# Antibody variants against a multi-ubiquitin domain-containing protein

Target, a multi-ubiquitin domain-containing protein: MPQPHEIKITVTSALAEHPYQHDYDPQVTATSVLSDSLTAFGFASDGTTRYYLFHDGHEIPPEATVGELAGHAKALHLKLRTETTNG

Starting antibody Fv, numbered sequentially along each chain: VH: EVQLVQSGAEVKKPGASVKVSCKASGYIFILDLFHWVRQAPGQGLEWIGYILFSSGKATYRRKFQGRVTMTADTSTSTVYMELSSLRSEDTAVYYCARANADTGDLEYWGQGTLVTVSS VL: DVQVTQSPSSLSASVGDRVTITCRSSQSLEDDDGVYLLSWYLHKPGKAPQLLIYEASNRASGVPDRFSGSGSGTDFTLTISSLQPEDFATYYCQQHLNLRLTFGQGTKVEIK

The predicted pose of the binder on its target:
């Protein structure tokens, strides 16, 4: 039986001209999606800026999988957010 | 509190170039996107383009493609806009503005830099 | 390119008047998150522009309650419920779909 082997993820950022889109295996973690999104947008990490994925009013836990976030959906829409600490 | 402080007014002749600076103070910018906007006398606001501070990647309005260059200096928290082949219609107040990282709106603006192009 | 057009281009009003400015976009300003990427700015000569409204209807920090924004899709409105002396200025709508900005031509609000 065919089964969905990938879920379409769209990640948006207020600082990116276009969304990042990629099809992910359901076992891929939010951490990996975040890392790919940063690379796609050209965003750097310096240890003082925290990046996170945001969905449905909540920050996504880094260990959550694409499959867990999507449930039975074939696509998932996430927003990249930032938090900068001055320390 | 974020402040954007721009370089001083400039008077240029047609055909010259001008480079306007915009220094951010108050904290270090890693994921900041800066727009440049100008207003000629008697005219509305006109978008020129933007630069992503960390990467130096810039995007320009088509009208300015080939005449504008935007750069960033991370060591001084400064972005620059250089406009070449100046014409009298480039006389304007030039503003830098920082986009809000979550909304993309222009929350913080520099004080403006008057560039006068006259023969 | 996404165009935005304001109406009117100018108006005369007295302190205490209700002022309405409209902005129409050539295409929907809804982003992938269902948010309308339309902002309103106040601009006085010799000053930097000031953000008033973002995402069509949210007041920016420190903006008085007399300023409100509304609208969706392609049609948006800025309302000043009771005009004050400091509100005589030029107002701009601005869209930033795909990070490419377009400003309306401006609406000058003058004292009657």

All structures and outcomes here are predicted computationally, not measured by experiment.

## Variant 1

Problem: What does heavy-chain Y27V, in CDR-H1, do?

Solution: The calculation is indifferent, so the starting design remains the baseline. Tyr27 has no stable target contact, and the smaller valine only grazes target Asn86 and Gly87. Heavy-chain Asp102 also settles against target Arg81, without evident benefit.

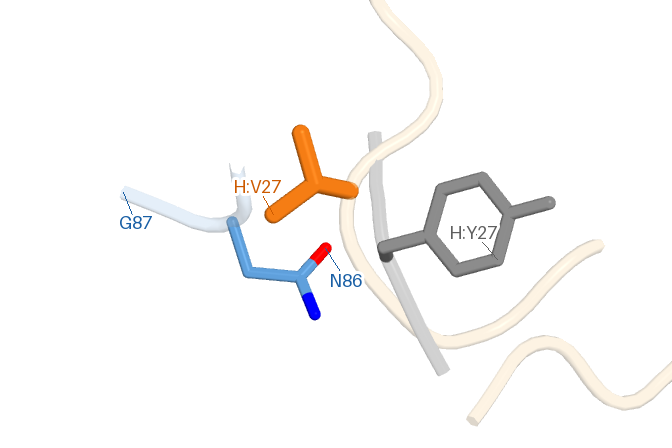
Heavy-chain Y27V, with the old side chain gray, the new one orange, and target Asn86 and Gly87 blue. Throughout, dashed lines are the polar contacts of just the one model drawn; a bond that most other predictions lack is treated as absent in the text.

## Variant 2

Problem: How do heavy-chain D102Y (CDR-H3) and light-chain R100N (CDR-L3) fare together?

Solution: They are strongly disfavored and are dropped. In the baseline, Asp102 skims target Ala14, Lys79, Arg81 and Thr82, while Arg100 forms a salt bridge with target Glu17. The variant cannot be placed reliably, so lost charge pairing and tyrosine's bulk are only possible causes.

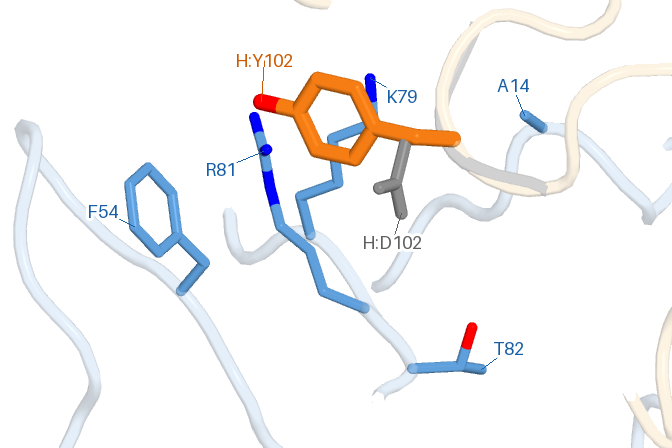
Heavy-chain D102Y laid onto the baseline pose, with target Ala14, Phe54, Lys79, Arg81 and Thr82.

## Variant 3

Problem: What follows from adding a charge to CDR-H3 with heavy-chain N100D?

Solution: It is expected neither to help nor to hurt, and the baseline stands. Both side chains merely brush target Ala14 and Leu15, which may explain the tolerance. Heavy-chain Asp102 again gains contact with target Arg81.

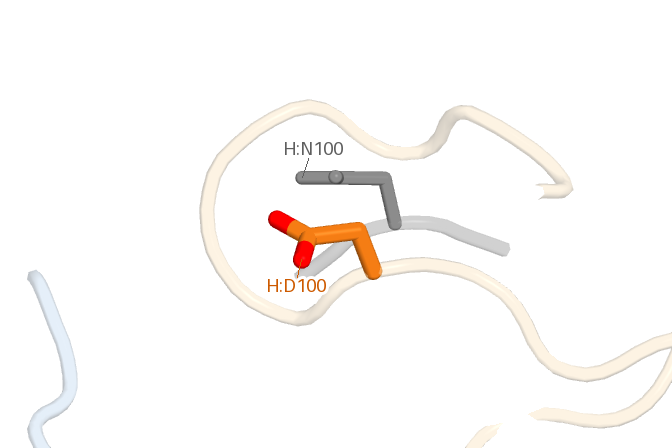
Heavy-chain N100D, with no target residue near enough to draw.

## Variant 4

Problem: What happens when CDR-H1 takes heavy-chain L31I and L33Y?

Solution: The pair is expected to hurt greatly and is discarded. Both leucines rest on target Leu15, and Leu31 also meets target Phe43, Tyr51 and Thr82. Altered branching or a large ring might disturb this fit, but no dependable complex emerges to show how.

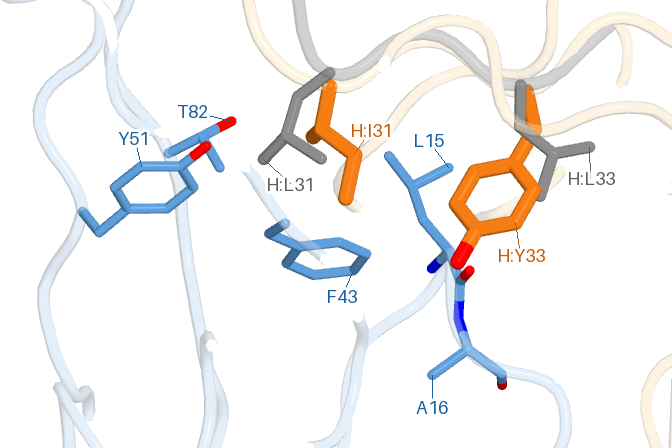
Heavy-chain L31I and L33Y laid onto the baseline pose, with target Leu15, Ala16, Phe43, Tyr51 and Thr82.

## Variant 5

Problem: How does heavy-chain D102N (CDR-H3) fare alongside light-chain D33H (CDR-L1)?

Solution: The calculation favors this variant, which becomes the baseline. Where Asp102 made only glancing contact, Asn102 lies against target Arg81 and hydrogen-bonds to the backbone of target Thr82. Asp33 hydrogen-bonded to target Thr12 and His77. His33 keeps the former bond and lays its ring along target His77, Leu78 and Lys79. Closer contact with this strand plausibly helps, though this comparison cannot divide the credit.

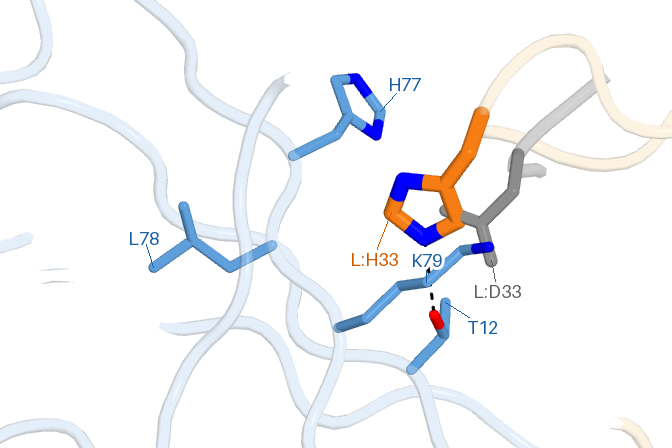
Light-chain D33H with target Thr12, His77, Leu78 and Lys79.

## Variant 6

Problem: Heavy-chain L31D swaps a hydrophobic CDR-H1 residue for an acid. What results?

Solution: The change is expected to help and is carried forward. Leu31 leaned on target Leu15, Phe43 and Tyr51. Asp31 sits against target Phe43 and Ala44 and hydrogen-bonds to the target's Ala44 backbone and Tyr51. This seemingly oily site apparently rewards a side chain that can also satisfy its polar groups.

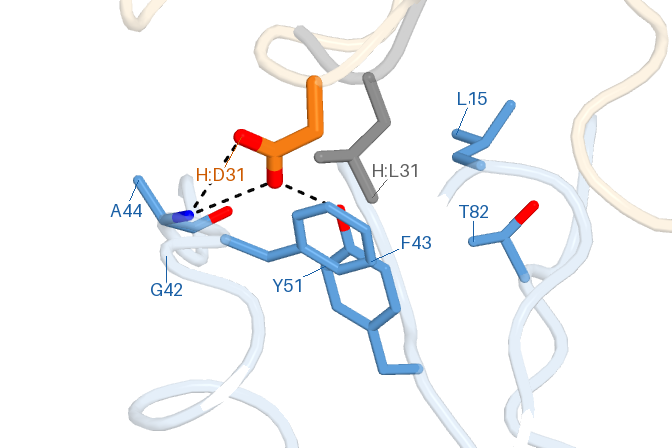
Heavy-chain L31D with target Leu15, Gly42, Phe43, Ala44, Tyr51 and Thr82.

## Variant 7

Problem: What is the effect of heavy-chain Y50H in CDR-H2?

Solution: It comes out about even and is not kept. Tyr50 now only skims target Glu17, whereas His50 and heavy-chain Thr59 both hydrogen-bond to it, and heavy-chain Leu52 meets target Phe43. However, light-chain Arg100 loses its salt bridge to that glutamate, so gains and losses may cancel.

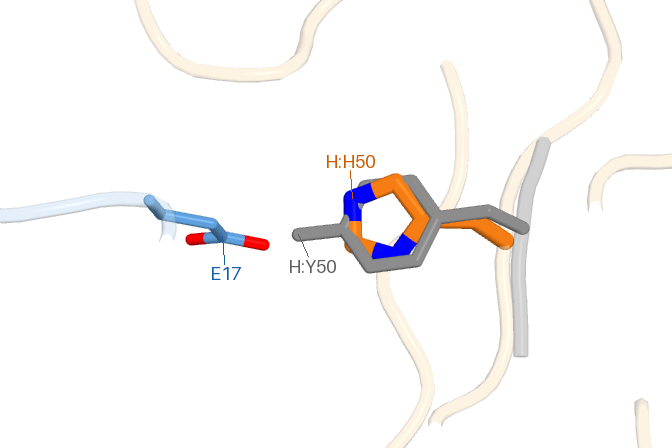
Heavy-chain Y50H with target Glu17.

## Variant 8

Problem: Heavy-chain F29Y adds a hydroxyl in CDR-H1. How does it compare?

Solution: The calculation disfavors it heavily, leaving the baseline unchanged. Phe29 nestles against target Thr49, Thr82 and Thr84. There may be no room for a hydroxyl, but the variant's placement is too uncertain to confirm this.

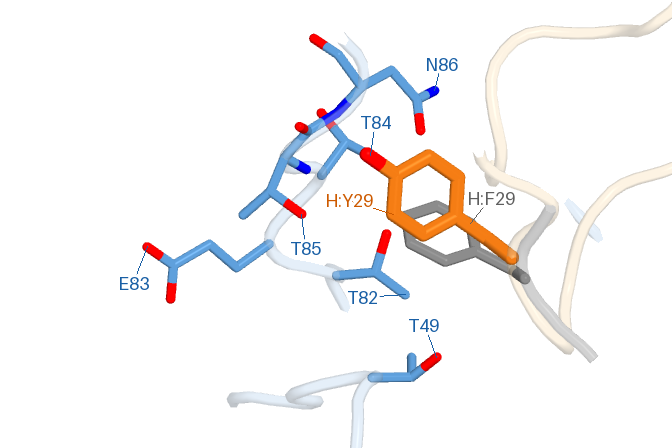
Heavy-chain F29Y laid onto the baseline pose, with target Thr49 and Thr82 through Asn86.

## Variant 9

Problem: How does heavy-chain Y27L, in CDR-H1, fare?

Solution: Leucine is expected to hurt, so tyrosine stays. In this baseline, Tyr27 hydrogen-bonds to the backbone of target Thr48. Leucine's side chain cannot, and touches target Thr84 instead. That bond was absent when Y27V proved neutral, which may explain the different outcomes.

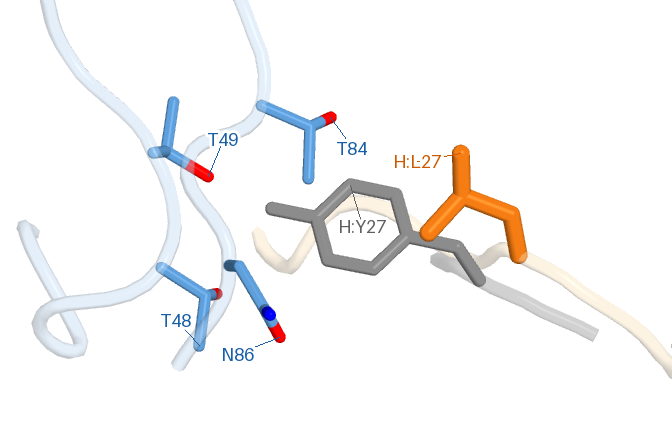
Heavy-chain Y27L with target Thr48, Thr49, Thr84 and Asn86.

## Variant 10

Problem: What comes of combining heavy-chain L33V (CDR-H1) with light-chain L99M (CDR-L3)?

Solution: The combination is strongly disfavored, and both leucines remain. Val33 still contacts target Leu15, and Met99 still covers target Leu15, Ala16 and Glu17. Heavy-chain Asp31 loses its packing against target Ala44, but the contacts do not explain so large a decline.

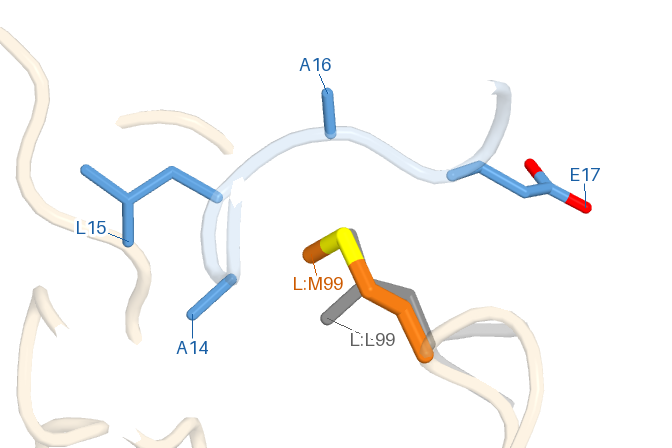
Light-chain L99M with target Ala14, Leu15, Ala16 and Glu17.

## Variant 11

Problem: What if light-chain H33D restores the starting residue in CDR-L1?

Solution: The reversal is disfavored, so His33 is retained. Asp33 and light-chain Asp31 form salt bridges with target Lys79, but histidine's bond to target Thr12 and its packing along target His77 to Lys79 disappear. Light-chain Asp32 also leaves target Thr12. This isolated change suggests that the ring's fit is worth more here than charge pairing.

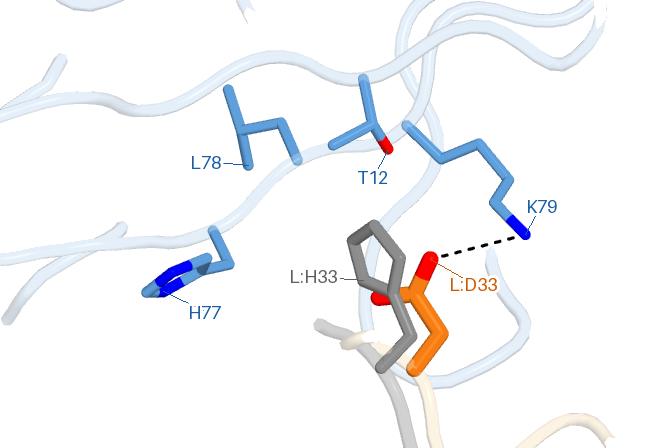
Light-chain H33D with target Thr12, His77, Leu78 and Lys79.

## Variant 12

Problem: What do heavy-chain F29N (CDR-H1) and light-chain D32L (CDR-L1) do together?

Solution: They are favored by the calculation, and both enter the baseline. Asn29 trades phenylalanine's spread over target Thr49, Thr82 and Thr84 for packing and a hydrogen bond at Thr49, whose hydroxyl suits an amide. While Asp32 touched target Thr12, Leu32 rests on target His77 and hydrogen-bonds to it through its own backbone. Light-chain His33 also gains packing against target Thr12. Either change, or both, could be responsible.

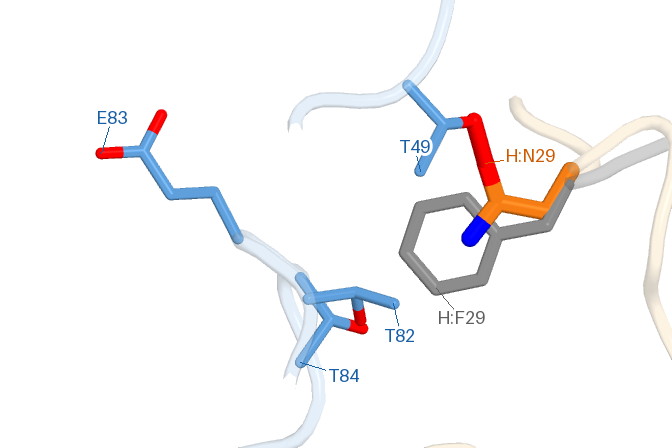
Heavy-chain F29N with target Thr49, Thr82, Glu83 and Thr84.

## Variant 13

Problem: Heavy-chain D32S removes a charge from CDR-H1. What follows?

Solution: The predicted effect is neutral, and the baseline holds. Neither residue engages the target consistently. Heavy-chain Ile30 and Asp31 lose their packing against target Ala44, apparently at little cost.

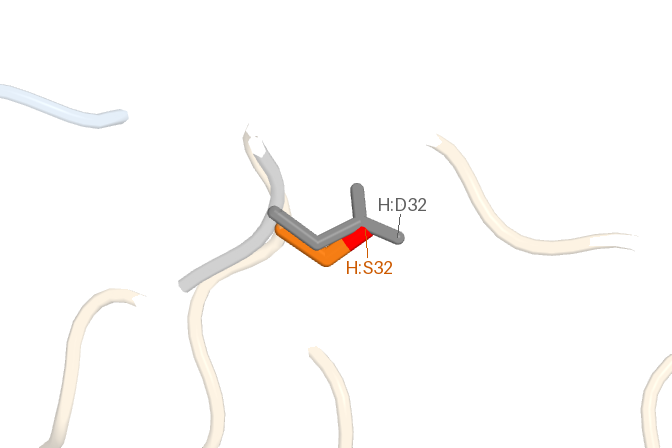
Heavy-chain D32S, with no target residue near enough to draw.

## Variant 14

Problem: How do heavy-chain L52F (CDR-H2) and light-chain N98R (CDR-L3) compare with the baseline?

Solution: Together they are expected to hurt, and neither is kept. Leu52 grazes target Phe43, whereas Phe52 presses on target Leu15. Arg98, like Asn98, hardly reaches target Glu17 and makes no salt bridge. Heavy-chain Tyr50 gains a hydrogen bond to that glutamate, while heavy-chain Ile30 and Asp31 lose packing against target Ala44. The same loss was tolerated with D32S, so the cause remains unclear.

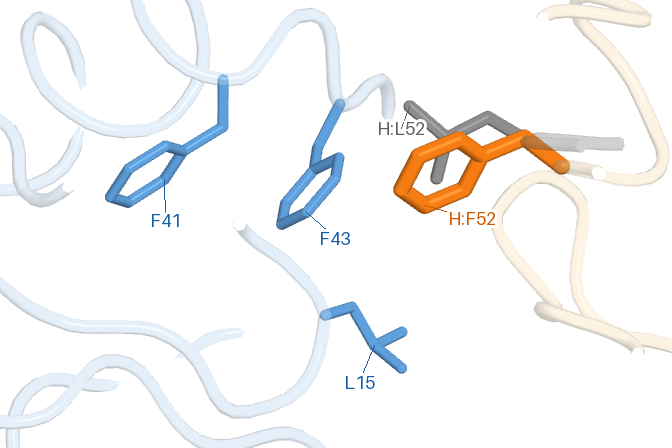
Heavy-chain L52F with target Leu15, Phe41 and Phe43.

## Variant 15

Problem: What results from heavy-chain L52V (CDR-H2) with heavy-chain N100I (CDR-H3)?

Solution: The calculation disfavors them by a wide margin, and they are dropped. Leu52 only brushes target Phe43, as Asn100 does target Ala14 and Leu15. These faint contacts do not explain the result, and the variant yields no trustworthy complex to inspect.

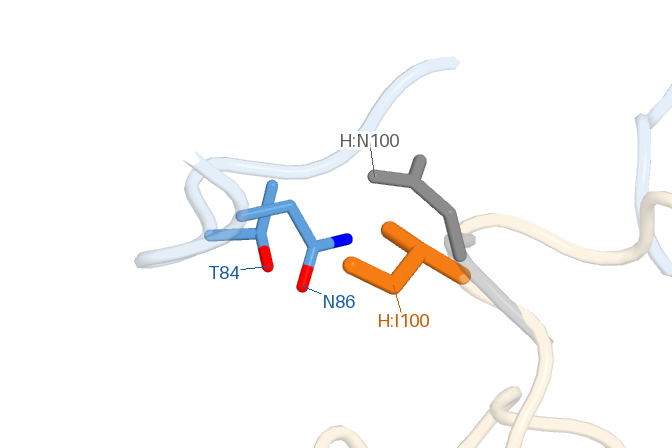
Heavy-chain N100I laid onto the baseline pose, with target Thr84 and Asn86.

## What the target wants

Variant 12 is the best overall and is strongly favored over the start, with a moderately confident predicted interface. It carries heavy-chain F29N, L31D and D102N, plus light-chain D32L and D33H.

Its sequence: VH: EVQLVQSGAEVKKPGASVKVSCKASGYINIDDLFHWVRQAPGQGLEWIGYILFSSGKATYRRKFQGRVTMTADTSTSTVYMELSSLRSEDTAVYYCARANANTGDLEYWGQGTLVTVSS VL: DVQVTQSPSSLSASVGDRVTITCRSSQSLEDLHGVYLLSWYLHKPGKAPQLLIYEASNRASGVPDRFSGSGSGTDFTLTISSLQPEDFATYYCQQHLNLRLTFGQGTKVEIK

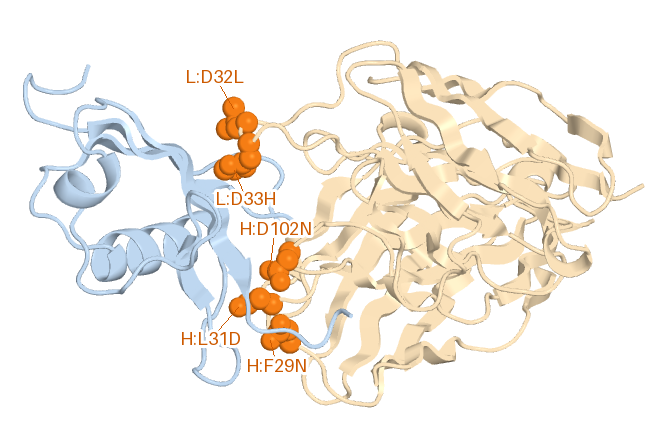
The final complex, with the target pale blue, the binder pale orange, and side chains that differ from the start as orange spheres.

Along the target's Phe43 to Tyr51 stretch, the predictions favor hydrogen-bonding side chains. Heavy-chain Asp31 bonds to target Tyr51 and the backbone of target Ala44 and Ser45, heavy-chain Asn29 to target Thr49, and heavy-chain Tyr27 to the backbone of target Thr48. Heavy-chain Ile30 adds packing against target Ala44 and Asp46.

Around target Leu15, they favor nonpolar cover from heavy-chain Leu33 and Ala101 and light-chain Leu99, with positive light-chain Arg100 pairing with target Glu17. Along target His77 to Thr82, they prefer light-chain Leu32 and His33 and heavy-chain Asn102 to the starting aspartates, although only His33 has been compared on its own.

The predictions argue against tyrosine at heavy-chain 29, leucine at heavy-chain 27 and aspartate at light-chain 33. They also counsel caution in replacing heavy-chain Leu33 or Leu52, or light-chain Leu99 or Arg100: every variant that does so is disfavored, though each also carries a second change.